A proline in a surface loop sits at the heart of this site, flanked by a phenylalanine and an aspartate. It belongs to the target, the pyrimidine dimer DNA glycosylase/DNA-(apurinic or apyrimidinic site) lyase from Rathayibacter, and the binder is a 123-residue nanobody. Every structure and every change in binding described here is predicted, not measured.

Target sequence: MGRVQTFLPVPDLRASARALDSKRLGKQRIETLQIMRALTVPGYGRQHHPAVRMWRGYRPAVMAYQRETCDAWTDRGFADTCLEKTEAALALDPEDAARYRAGQIELPPWFGRDDVHLSHRSKLVEKDPEHYAPLFPDTLPGLDYVWPVTG

Starting nanobody: EVQLLESGGGEVQPGGSLRLSCAASGFTLSSYVSSWYRQAPGKQREWVSTINLKGQTLYAESVKGRFTISRDNAKNTLYLQMSSLRAEDTAVYYCAKYVRRSPFDPLDIEVYWGQGTLVTVKP

Residues are numbered sequentially along each chain, not by an antibody scheme. That proline is the target's P137, and in the starting design it touches the binder's V33 in CDR1 and Y98 and I109 in CDR3. The binder's framework residue W47 lies against the target's helical P129, E130, A133 and P134.

Q: What does V33F do? The binder's V33 rests against the target's P137 and D138.

A: The mutant is inferior to the start by the score. It has no reliable placement on the target, so there are no new contacts to read. A phenyl ring may need more room than this spot offers a compact valine. The start remains the working design.

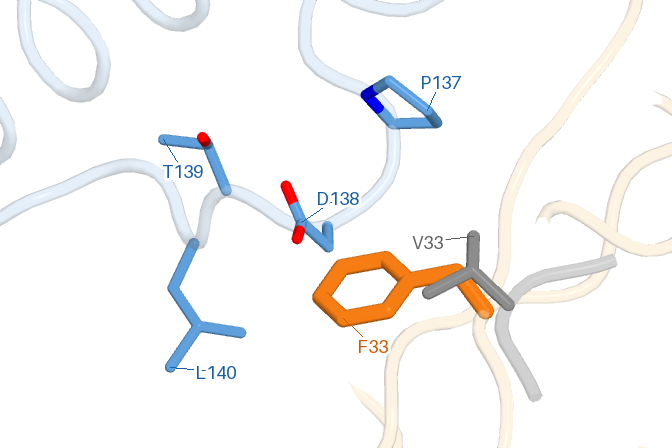
V33F beside the target's P137, D138, T139 and L140, with the old side chain in gray, the new one in orange and target residues in blue. Dashes in these pictures mark polar contacts in a single prediction; a bond that most other predictions lack is treated as absent in the text.

Q: How about Y98F? It removes the hydroxyl from the CDR3 tyrosine that touches the target's P137.

A: The change is expected to hurt, and the model cannot settle on how the mutant sits. The hydroxyl has no identified hydrogen bond to the target, so the contacts do not explain the loss. It might help organize the binder's own loop.

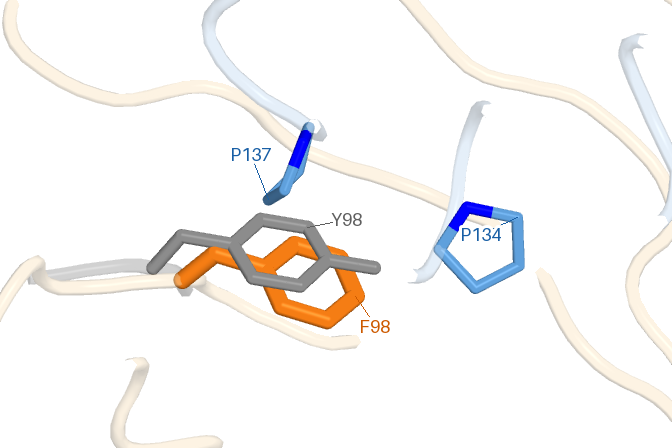
Y98F with the target's P134 and P137.

Q: V33K puts a positive charge where the binder's valine meets the target's P137 and acidic D138. How does that fare?

A: It is far inferior by the score, with no dependable binding geometry. A nearby acid does not guarantee a salt bridge. Lysine and phenylalanine are both larger than valine, which suggests that this position suits a short side chain.

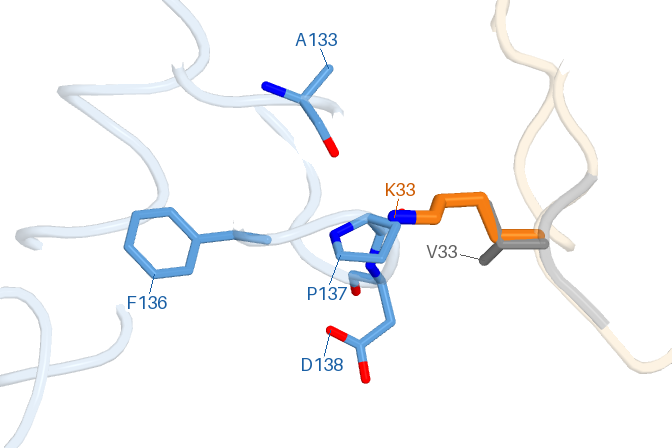
V33K laid onto the earlier design's pose, with the target's A133, F136, P137 and D138.

Q: The binder's D105, in CDR3, makes no lasting contact with the target. What comes of D105Y?

A: The modelled interface improves, and D105Y enters the working design. The tyrosine has no lasting contact either, but the binder's R100 now touches the target's P137, and its L107 reaches the target's A15. The effect appears indirect: trading a charge for an aromatic ring may alter how CDR3 presents its other side chains.

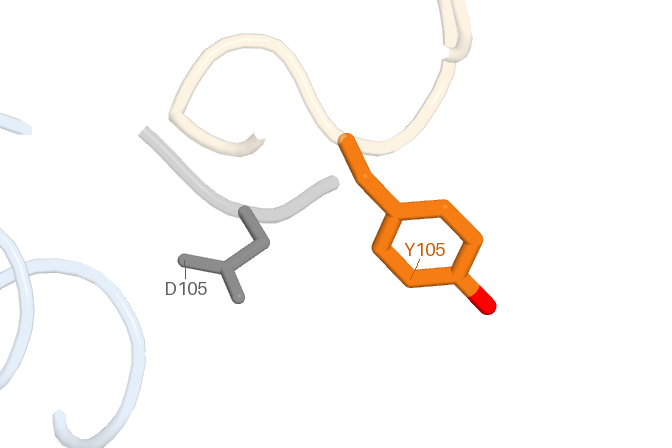
D105Y, with the old binder laid onto the new pose and no target residue close enough to draw.

Q: In this working design, the binder's Y98 leans on the target's P134. What happens with the smaller, more polar ring of Y98H?

A: The modelled interface deteriorates, so tyrosine stays. H98 touches P137 instead, and the nanobody shifts. Its V33 trades the target's P134 for D138, its W47 picks up A133 and P134, and its framework Y37 loses both packing and a hydrogen bond with the target's E130. The new contacts may not make up for that lost anchor.

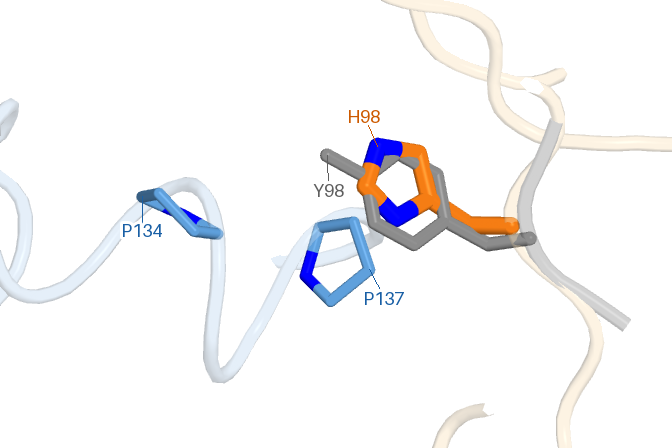
Y98H near the target's P134 and P137, with the old binder laid onto the new pose.

Q: And Y98G, which removes the binder side chain lying against the target's P134 altogether?

A: This is expected to hurt badly, and no trustworthy pose emerges. Glycine offers nothing to cover the proline and makes the backbone more flexible, either of which could unsettle the base of CDR3.

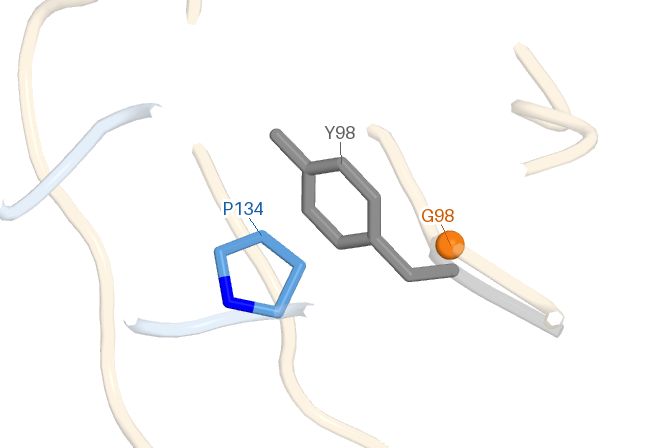
Y98G laid onto the earlier design's pose, with the target's P134.

Q: In CDR2, the binder's L53 sits against the target's P137, and their backbones share a hydrogen bond. What does L53F do?

A: The mutant is far inferior by the score, and its position on the target is uncertain. Phenylalanine has the same backbone groups as leucine, but its broad, rigid ring may keep the chains from coming close enough to use them.

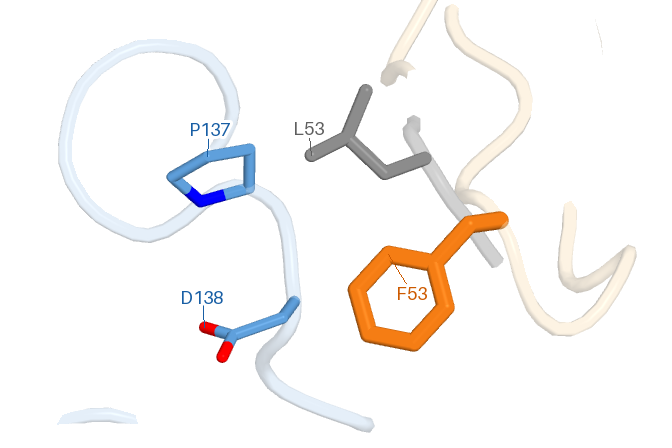
L53F with the target's P137 and D138.

Q: Next door, the binder's K54 lies along the target's D138 and L140. How does K54H compare?

A: It is expected to hurt a great deal, and the model finds no convincing arrangement for the complex. Lysine's flexible carbon chain and positive tip plausibly suit a leucine and an aspartate close together. Histidine, shorter and mostly neutral, would imitate neither feature well.

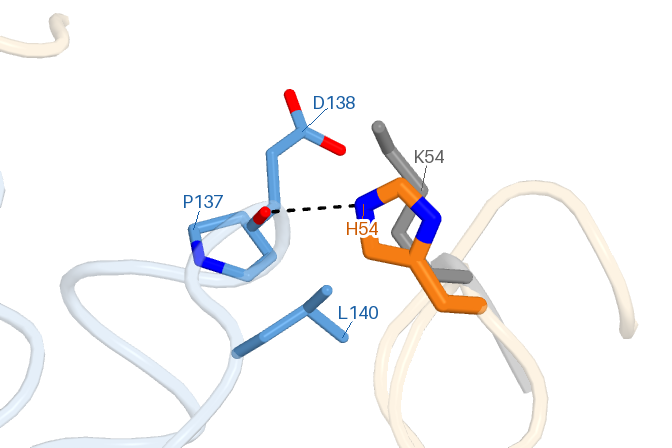
K54H with the target's P137, D138 and L140.

Q: What about L53Y, at the binder leucine that both touches the target's P137 and hydrogen-bonds to its backbone?

A: This mutant is also far inferior by the score and cannot be placed with confidence. Aromatic rings with and without a hydroxyl fare alike, which points to size or shape more than polarity. The working design keeps its leucine.

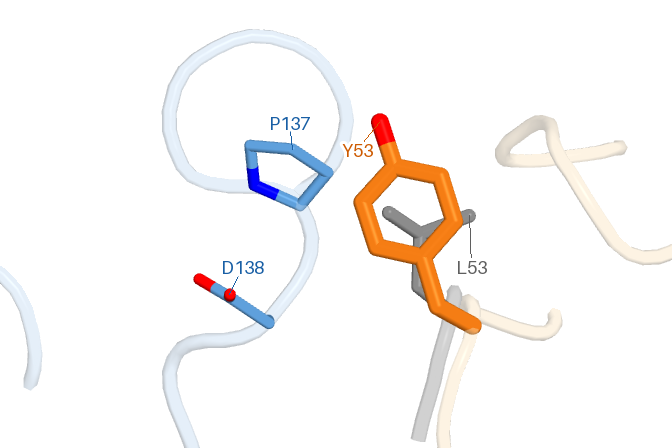
L53Y laid onto the earlier design's pose, with the target's P137 and D138.

Q: The binder's Q56, also in CDR2, contacts the target's L140 and P141. What is the effect of Q56V?

A: The modelled interface improves greatly, and Q56V joins D105Y in the working design. Valine keeps only the P141 contact. Meanwhile the binder's N52 gains contact with the target's P137, and its R100 gives that contact up. A small nonpolar side chain probably suits the P141 ring better than a flexible amide does, and it may let CDR2 settle more snugly against the target loop.

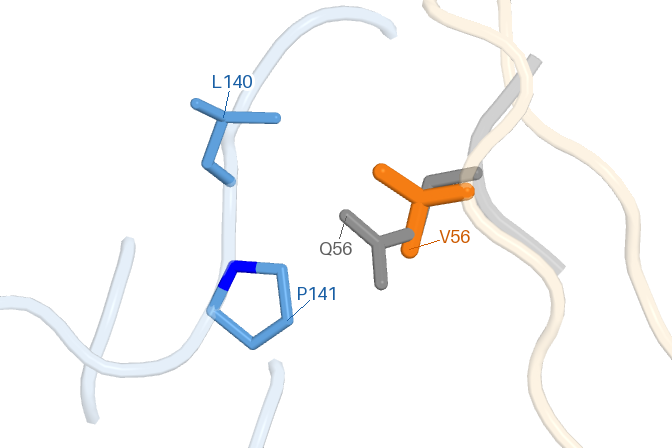
Q56V with the target's L140 and P141.

Q: With V56 in place, the binder's Y98 still rests on the target's P134. What does Y98H do in this setting?

A: The mutant is about level by the score and is not carried forward. This time histidine holds the P134 contact, and the binder's Y105 gains one with the target's A15. Perhaps the altered CDR2 steadies the pose enough to tolerate a smaller ring. The cost of a change can depend on the rest of the design.

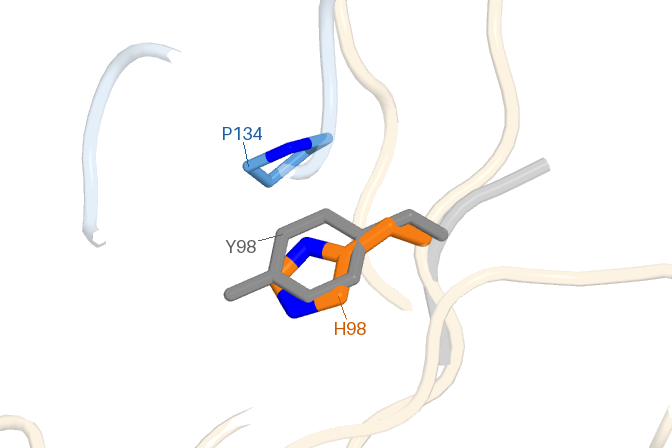
Y98H with the target's P134.

Q: The binder's N52 touches the target's P137 and hydrogen-bonds to the backbone of T139. How does N52W fare?

A: The modelled interface deteriorates sharply. Tryptophan keeps a hydrogen bond to T139 and spreads across the target's V125, T139, L140 and P141, but the nanobody moves. Its V33 leaves P134 and P137 for D138, its W47 gains A133 and P134, and its Y37 loses the hydrogen bond to E130. The large ring seems to win its own contacts by displacing others.

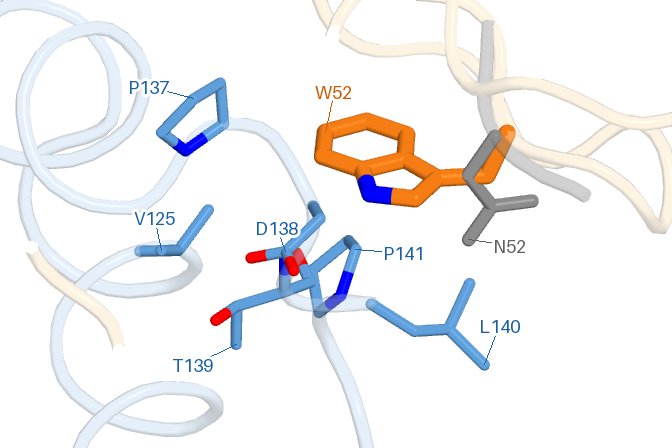
N52W among the target's V125 and P137 through P141, with the old binder laid onto the new pose.

Q: In the working design, the binder's P106 has no persistent partner on the target. What follows from P106S in CDR3?

A: Predicted binding is essentially unchanged, and proline stays. Serine finds no steady partner either. The binder's R100 gains a hydrogen bond to the backbone of the target's L135, and its Y105 touches V10. Why these additions bring no net benefit is unclear.

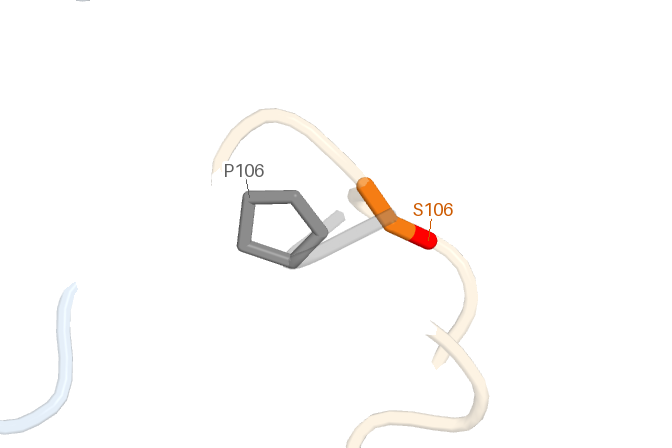
P106S, with no target residue close enough to draw.

Q: What does N52M do? It puts a flexible, nonpolar chain in place of the binder asparagine that meets the target's P137 and bonds to the T139 backbone.

A: The change is expected to hurt. Methionine touches the target's V125, A133 and P137, but the T139 hydrogen bond is gone, and the binder's K54 loses contact with D138. Together with the tryptophan mutant, this suggests that position 52 needs both a small size and the ability to hydrogen-bond.

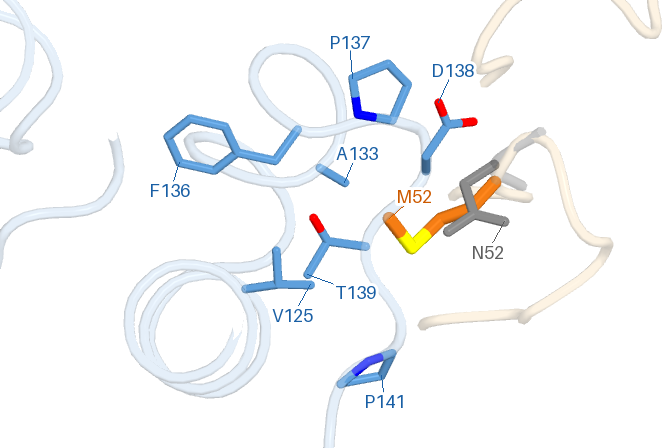
N52M with target residues including V125, A133, P137 and T139.

Q: How about Y98R, which puts a long, charged side chain where the binder's tyrosine covers the target's P134?

A: The mutant is far inferior by the score, with no well-defined pose, even though the target's acidic E130 is nearby. Arginine and glycine both cost more here than phenylalanine or histidine, so an aromatic ring is probably what fits best against the proline.

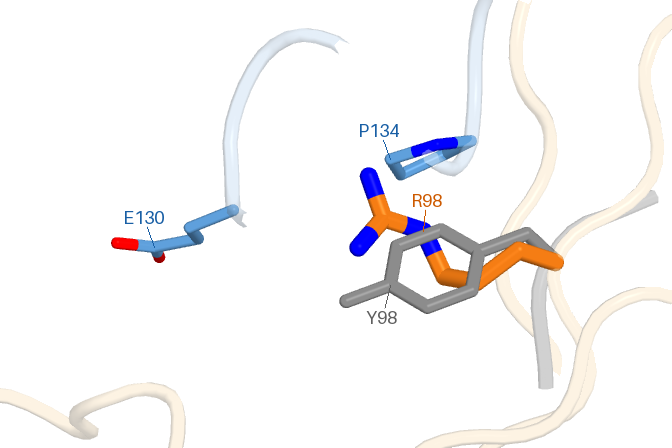
Y98R with the target's E130 and P134.

The best design of the series carries D105Y and Q56V. It is far superior to the start by the score, and its interface is predicted with confidence.

Final nanobody: EVQLLESGGGEVQPGGSLRLSCAASGFTLSSYVSSWYRQAPGKQREWVSTINLKGVTLYAESVKGRFTISRDNAKNTLYLQMSSLRAEDTAVYYCAKYVRRSPFYPLDIEVYWGQGTLVTVKP

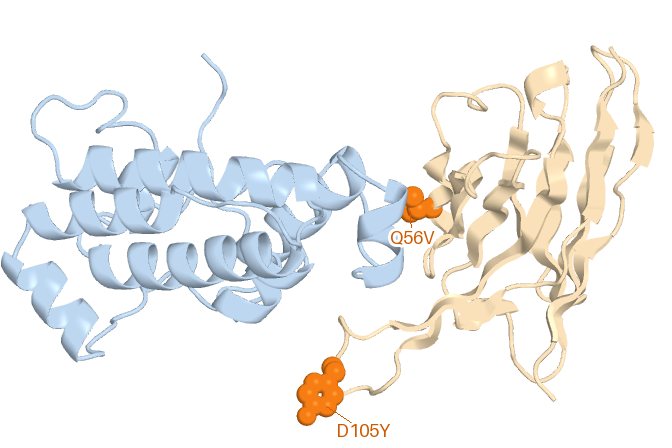
The whole final complex, with the target in pale blue, the binder in pale orange and the side chains that differ from the start as orange spheres.

Against this proline-rich target, the predictions favor a closely fitting CDR2 along the loop from P137 to P141. That means a small hydrogen-bonding asparagine at binder position 52 for the T139 backbone, leucine at 53 with its backbone paired to P137, lysine at 54 beside D138, and a compact, nonpolar valine at 56 on P141.

Over the target's P134, they favor a short valine at binder position 33 and an aromatic ring at 98, most dependably tyrosine. Tyrosine is also preferred to aspartate at 105, apparently indirectly. The final model uses the binder's Y37, W47 and L58 to hold the target's P129 and E130, and its L107 and I109 to cover the nonpolar patch around L135, though no mutant tests those positions.

The predictions disfavor bulky or long side chains at binder positions 33 and 52, aromatic rings at 53, histidine at 54, and glycine or arginine at 98. They also go against extra contacts that come with a shifted nanobody and the loss of its hydrogen bond from Y37 to the target's E130.